Biochemist: What is the target, and where is the site?

Structural biologist: It is a bacterial four-helix bundle protein. The site is a mostly helical surface mixing aromatic and aliphatic side chains with glutamates. The structures and binding effects all come from a model, with nothing measured.

Biochemist: The target sequence is: MNSVAYDKAFSFALDIIELYKNLTLKKREYVLSKQILRSGTSIGANIKEGINGQSKKDFLSKISIALKEAEETEYWIELLRYSNYIDDKTSSLLLENCKEIIKILVTTIKTTKMNLKL

The starting minibinder, 85 residues long, is: SDLDDIFSRALDRNMPVIVSLEFRIYDFYEDFPLESPKARREFRIFAEKFRDYRRASRSGDESRVRAAALELLKAHFAFLAAASE

Structure prediction before any mutation:
Amino acid sequence: MNSVAYDKAFSFALDIIELYKNLTLKKREYVLSKQILRSGTSIGANIKEGINGQSKKDFLSKISIALKEAEETEYWIELLRYSNYIDDKTSSLLLENCKEIIKILVTTIKTTKMNLKL
Amino acid sequence: SDLDDIFSRALDRNMPVIVSLEFRIYDFYEDFPLESPKARREFRIFAEKFRDYRRASRSGDESRVRAAALELLKAHFAFLAAASE
Repeated sequence: MNSVAYDKAFSFALDIIELYKNLTLKKREYVLSKQILRSGTSIGANIKEGINGQSKKDFLSKISIALKEAEETEYWIELLRYSNYIDDKTSSLLLENCKEIIKILVTTIKTTKMNLKL
Repeated sequence: SDLDDIFSRALDRNMPVIVSLEFRIYDFYEDFPLESPKARREFRIFAEKFRDYRRASRSGDESRVRAAALELLKAHFAFLAAASE
């Protein structure tokens, strides 16, 4: 069973892969593109690991890592945007989706901590 | 280098947004330090560059602030590269 956060993170990962192809094949940018590929595809991977975990503490750990990956991805998008490697329309769409995932993950962490009385 | 040009263009376009994201990432790793000795060394340099940036910001000298922001961005990149190893 897929969560809303996982579904959004998976779709976002596909968008990041397409961005990576554009950056490497058309822009010949190989350094920042590698970083955003790793962080942007790791968001969904960590959410999936958390959902498949056996304890609320495992879940909290994995969702916290997913949040870190999403925040790092936001940083890479902004850096690529303001260095003119991606246009404002593309970057705004990616940022909107990335920030929505961040918001869901922040809320999920808060709820999980309350359930663990942390 | 290509990275120096990227960093310079990004800071010229919107230094406040770039620096604000670096503060958020710094805060995360202050609460959840990495175990790798290399990543810890790069984080200490990154933290030092934050302090330099804050001092420059208090000076009111825009040229000094920009120079400090560039060094901060370089240190941030080096830390994130080490953290992903």

How do they meet?

Structural biologist: The binder's first, second and fourth helices cover a patch around target Tyr75, Trp76, Leu79 and Tyr82. This design begins as the current lead.

Biochemist: Take binder swaps Arg9 to Gln, Glu22 to Phe, Arg24 to Phe and Leu73 to Phe. Stronger or weaker?

Structural biologist: Far weaker, by prediction, with no reliable pose. Phenylalanine cannot keep Arg24's salt bridges to target Glu71 and Glu74, or Glu22's hydrogen bond to target Tyr75, but no swap is isolated.

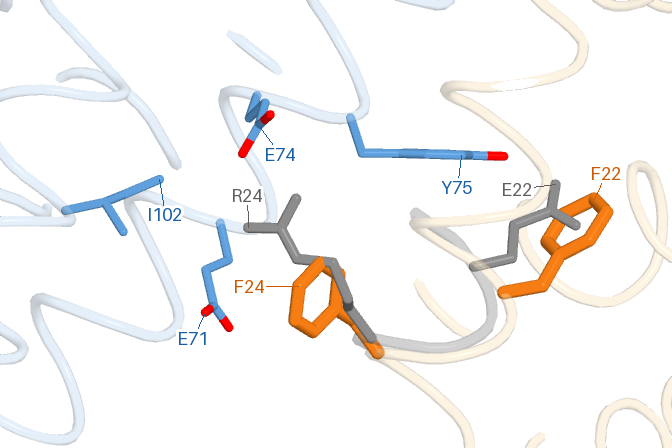
Arg24 to Phe and Glu22 to Phe overlaid near target Glu71, Glu74 and Tyr75, with old side chains gray, new ones orange and target residues blue. The close-ups each come from a single predicted structure, whose polar contacts are dashed; the text goes by what most predictions agree on, which may be fewer bonds.

Biochemist: Describe the mutant with Arg9 to Met, Val17 to Ile, Arg24 to Lys and Leu73 to Lys.

Structural biologist: It is predicted to bind far more weakly, and its placement is uncertain. Lysine keeps position 24 positive, so that charge alone is not enough. Crowding at Val17, which touches target Glu78 and Tyr82, is one possible cause.

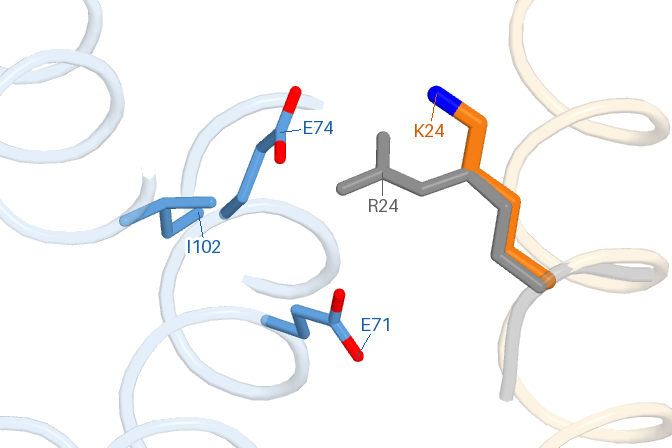
Arg24 to Lys overlaid near target Glu71 and Glu74.

Biochemist: Are Asn14 to Asp, Leu21 to Arg, Phe77 to Leu and Leu80 to Phe an upgrade or a downgrade?

Structural biologist: A large predicted downgrade, without a dependable pose. All alter contacts: Asn14 hydrogen-bonds to target Tyr82, Leu21 lies against target Glu74, Tyr75 and Glu78, and Phe77 and Leu80 touch target Trp76. Blame cannot be assigned.

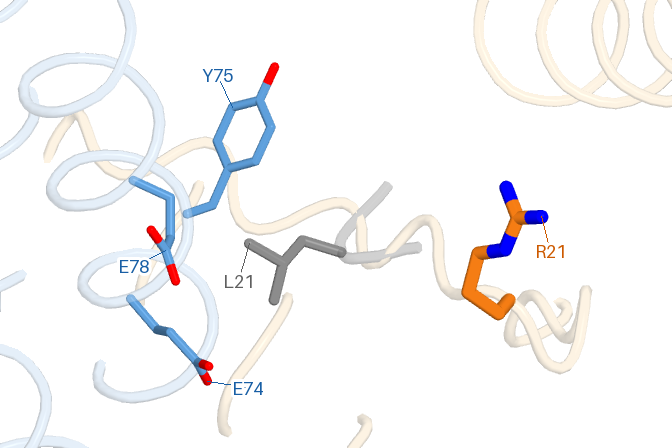
Leu21 to Arg overlaid near target Glu74, Tyr75 and Glu78.

Biochemist: Do Arg13 to Ile and Asn14 to Val strengthen or weaken binding?

Structural biologist: The model has it much weaker and cannot place it. Neither new side chain can replace the polar links from Arg13 to target Asn84 and Asp88, or from Asn14 to target Tyr82.

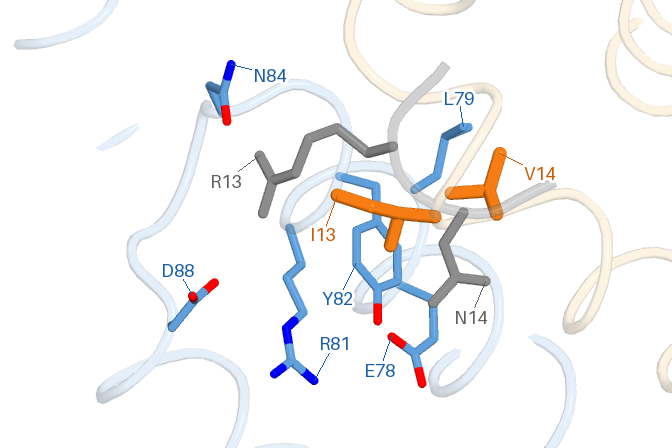
Arg13 to Ile and Asn14 to Val overlaid near target Tyr82, Asn84 and Asp88.

Biochemist: What about Arg13 to Leu with Glu22 to Lys?

Structural biologist: Much looser predicted binding, with no settled pose. Position 13 again gives up its polar group, while the charge beside target Tyr75 reverses. Either could matter.

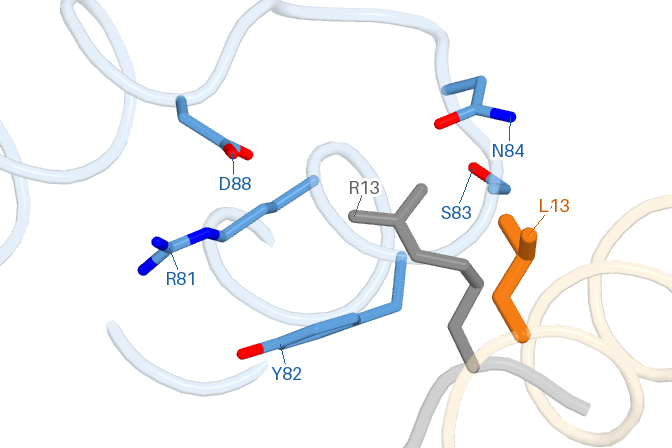
Arg13 to Leu near target Tyr82, Asn84 and Asp88.

Biochemist: Tyr29 to Glu with Leu80 to Met: upgrade or downgrade?

Structural biologist: A steep computed downgrade, with doubtful docking. Tyr29 both touches and hydrogen-bonds to target Lys68; glutamate offers opposite charge but no ring. Methionine may also fit target Glu72 and Trp76 less snugly than Leu80.

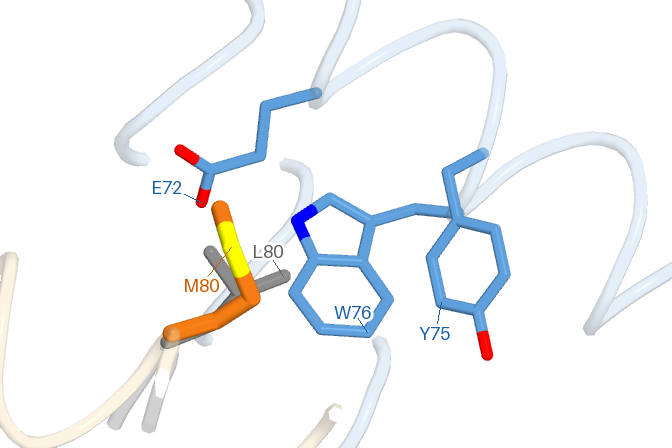
Leu80 to Met near target Glu72, Tyr75 and Trp76.

Biochemist: Stronger or weaker with Arg9 to Leu, Leu21 to Lys, Ile25 to Met and Phe28 to Pro?

Structural biologist: Far weaker in the model, which finds no convincing arrangement. Leu21 and Ile25 normally rest on target Tyr75, and Phe28 on target Lys68. Proline may also distort the second helix.

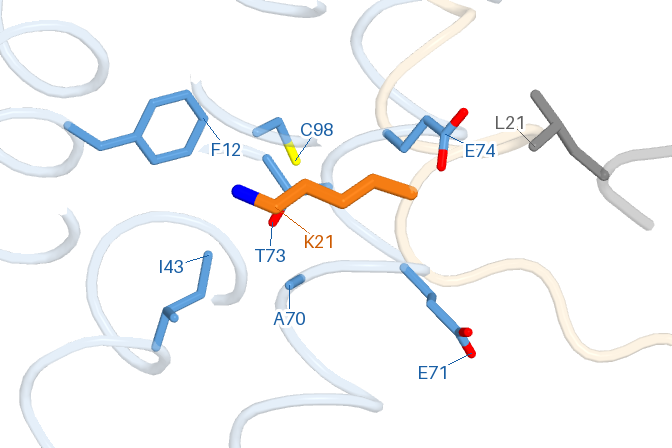
Leu21 to Lys overlaid near target Glu71 and Glu74.

Biochemist: How does Leu21 to Arg bind on its own?

Structural biologist: Far more weakly, the model says, with no trustworthy pose. Arginine might seem suited to target Glu74 and Glu78, but leucine contacts both along with Tyr75. I infer that compact nonpolar packing matters more here than complementary charge.

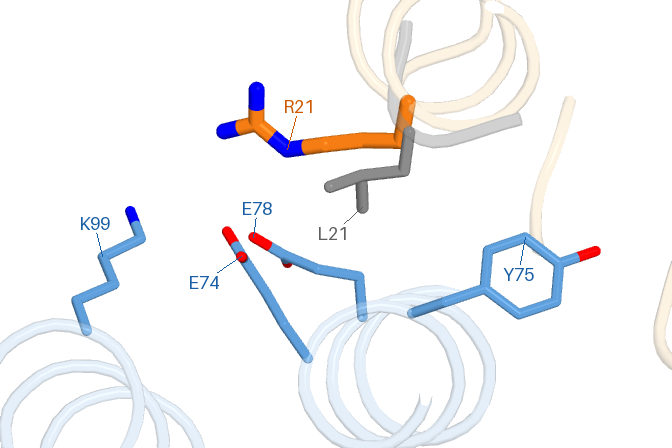
Leu21 to Arg overlaid near target Glu74, Tyr75 and Glu78.

Biochemist: Is Leu21 to Glu with Ser84 to Pro an upgrade or a downgrade?

Structural biologist: A large predicted downgrade, and the pose is unresolved. Glutamate would face the target's own glutamates, while proline could disturb the fourth helix where Ser84 meets target Arg38.

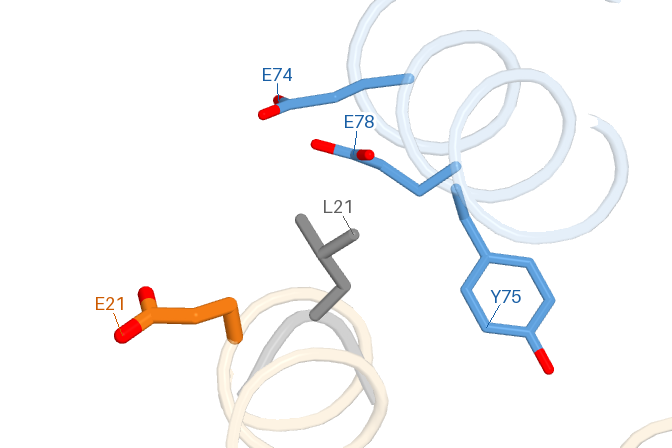
Leu21 to Glu overlaid near target Glu74, Tyr75 and Glu78.

Biochemist: Stronger or weaker with Ser1 to Glu, Arg9 to Leu, Ile18 to Leu and Leu73 to Met?

Structural biologist: Far stronger, by prediction, so this becomes the current lead. Position 18 trades target Leu79 for Tyr75 and keeps Glu78. Met73 grazes target Leu79 as well as Tyr75, and Glu1 newly brushes target Tyr85. Leu9 still touches target Ser83, without arginine's backbone hydrogen bond.

Elsewhere, binder Ile25 moves from target Tyr75 to Glu71 and Glu72, and Arg13 loses its salt bridge to target Asp88. Better central packing is plausible, but no single swap earns the credit.

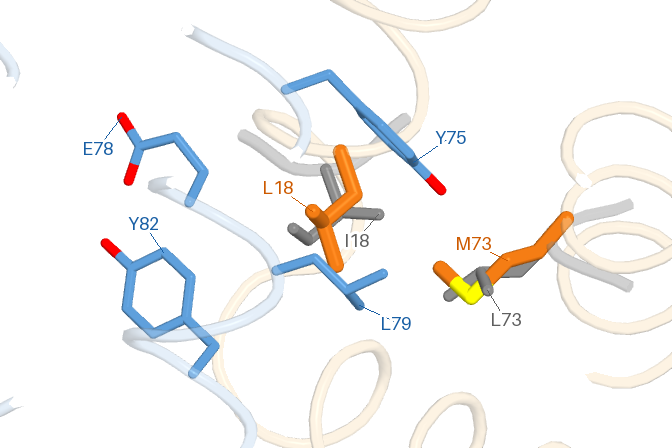
Ile18 to Leu and Leu73 to Met near target Tyr75, Glu78 and Leu79.

Biochemist: Describe Arg13 to Lys with Ala81 to Ile on that lead.

Structural biologist: It is expected to bind far more weakly, in a shifted pose. Arg13 contacted target Tyr82 and Asn84, and Ala81 skimmed target Gln35; neither replacement holds a steady contact. Binder Ala10, Arg24 and Ser84 also lose target Tyr82, Glu74 and Arg38, respectively.

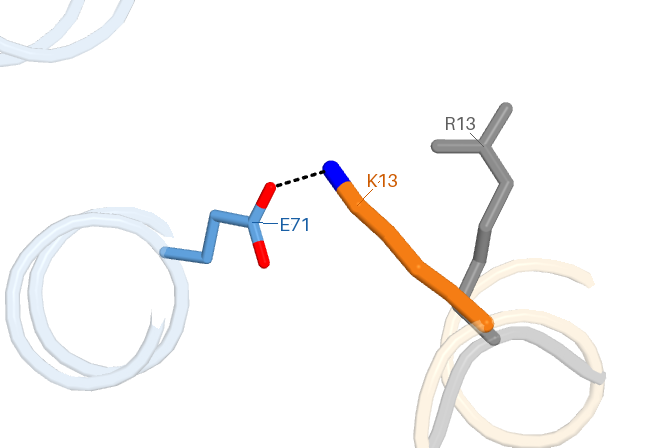
Arg13 to Lys, with the old binder laid onto the new pose and target Glu71 shown.

Biochemist: And Arg13 to Lys with Leu21 to Arg?

Structural biologist: A large predicted downgrade, with no credible pose. Arg21 was damaging alone, so this says little about Lys13.

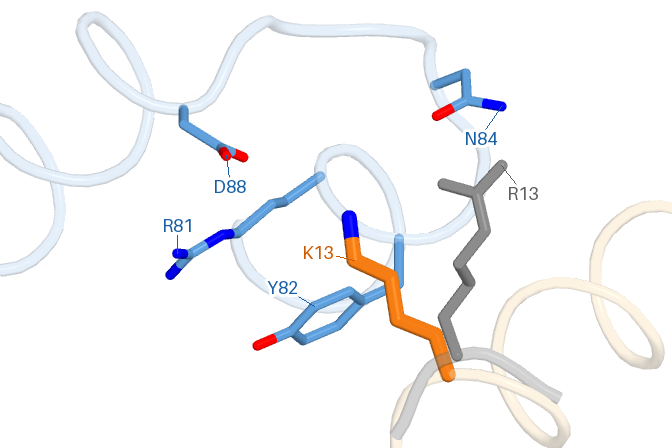
Arg13 to Lys overlaid near target Tyr82 and Asn84.

Biochemist: Is Glu22 to Leu stronger or weaker?

Structural biologist: Stronger, as modelled, and it becomes the current lead. Leucine gives up the hydrogen bond to target Tyr75 but stays against it, suggesting the ring benefits more from nonpolar cover. Binder Ile25 regains target Tyr75, Phe28 reaches target Ile65 and His76 reaches target Trp76, while Leu80 and Ser84 lose target Glu72 and Arg38.

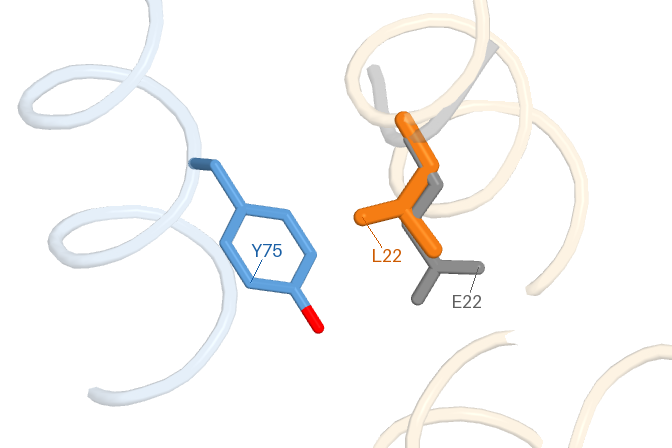
Glu22 to Leu beside target Tyr75.

Biochemist: How does Leu21 to Glu with Met73 to Gly compare?

Structural biologist: Predicted binding is much weaker, and no clear pose emerges. Position 21 again brings charge into an acidic patch. Glycine also removes Met73's light contact with target Tyr75 and Leu79, and may loosen the helix.

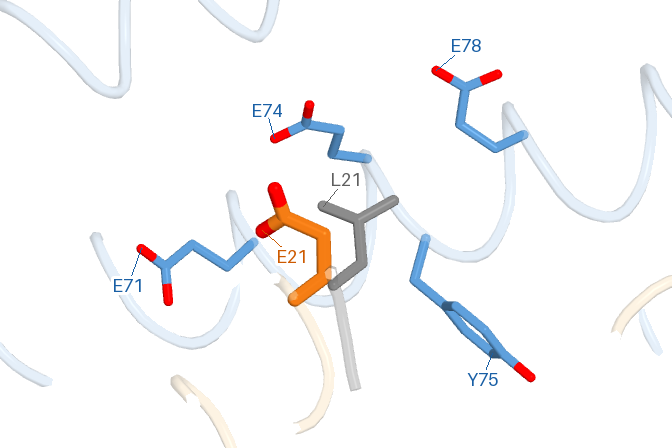
Leu21 to Glu overlaid near target Glu74, Tyr75 and Glu78.

Biochemist: Leu9 to Lys with Phe77 to Leu: upgrade or downgrade?

Structural biologist: A predicted upgrade, and now the current lead. Lys9 only brushes target Tyr82 and Ser83, where leucine rested on Ser83. Position 77 keeps target Gln35 but releases Val31 and Trp76. Meanwhile, binder Glu1 hydrogen-bonds to target Tyr85, and Ala10 and Met73 settle against target Leu79. The smaller residue at 77 may let the helices reseat, though neither swap is isolated.

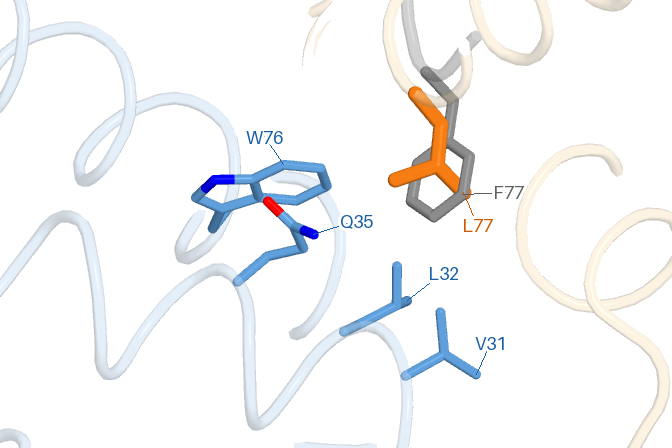
Phe77 to Leu near target Val31, Gln35 and Trp76.

Biochemist: Is Arg13 to Lys alone stronger or weaker?

Structural biologist: Neither; it is predicted to be about on par, so the current lead stays. Here Arg13 only leans on target Tyr82, as lysine does too. That casts suspicion on Ile81 in the earlier pair, although the background differs.

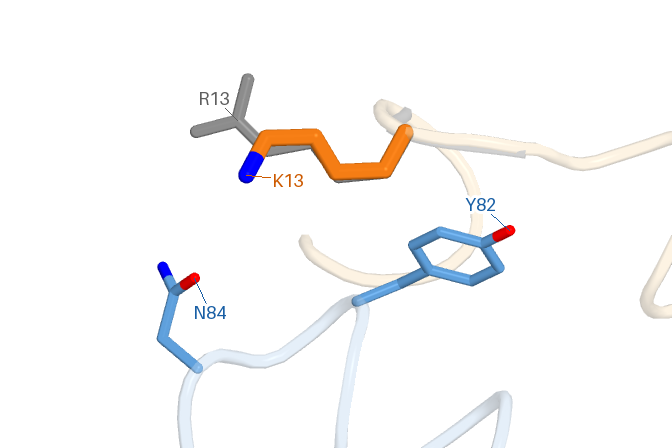
Arg13 to Lys near target Tyr82 and Asn84.

Biochemist: Which design is best overall?

Structural biologist: The one carrying Glu1, Lys9, Leu18, Leu22, Met73 and Leu77. It has a confidently modelled interface and far stronger predicted binding than the start.

Its sequence is: EDLDDIFSKALDRNMPVLVSLLFRIYDFYEDFPLESPKARREFRIFAEKFRDYRRASRSGDESRVRAAALELMKAHLAFLAAASE

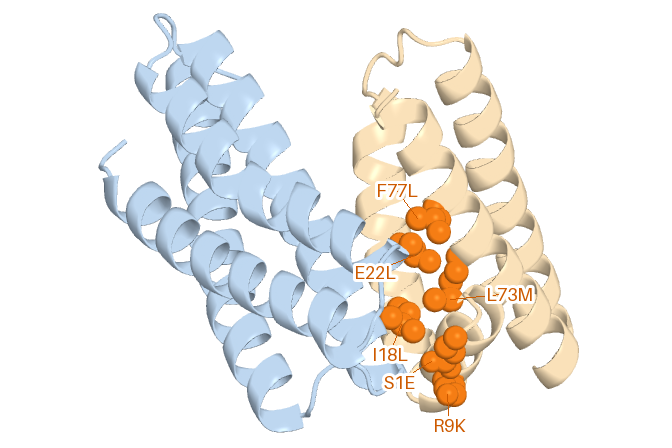
The final complex, with the target pale blue, the binder pale orange and side chains changed from the start as orange spheres.

Biochemist: So what does this target want?

Structural biologist: The predictions favor nonpolar cover for target Tyr75 and Leu79, from binder Leu18, Leu21, Leu22, Ile25, Phe7 and Met73. The single swaps speak most clearly for leucine at 21 and 22. Binder His76 and Leu80 cover target Trp76.

Around that core, the favored design keeps Arg24 against target Glu71 and Glu74, and hydrogen bonds from Asn14 to target Tyr82 and Tyr29 to target Lys68, though none is tested alone. Position 13 accepts arginine or lysine.

Above all, the predictions argue against charge at 21, despite the nearby glutamates. Helical proline or glycine and extra bulk at 81 also look risky, but appear only alongside other swaps.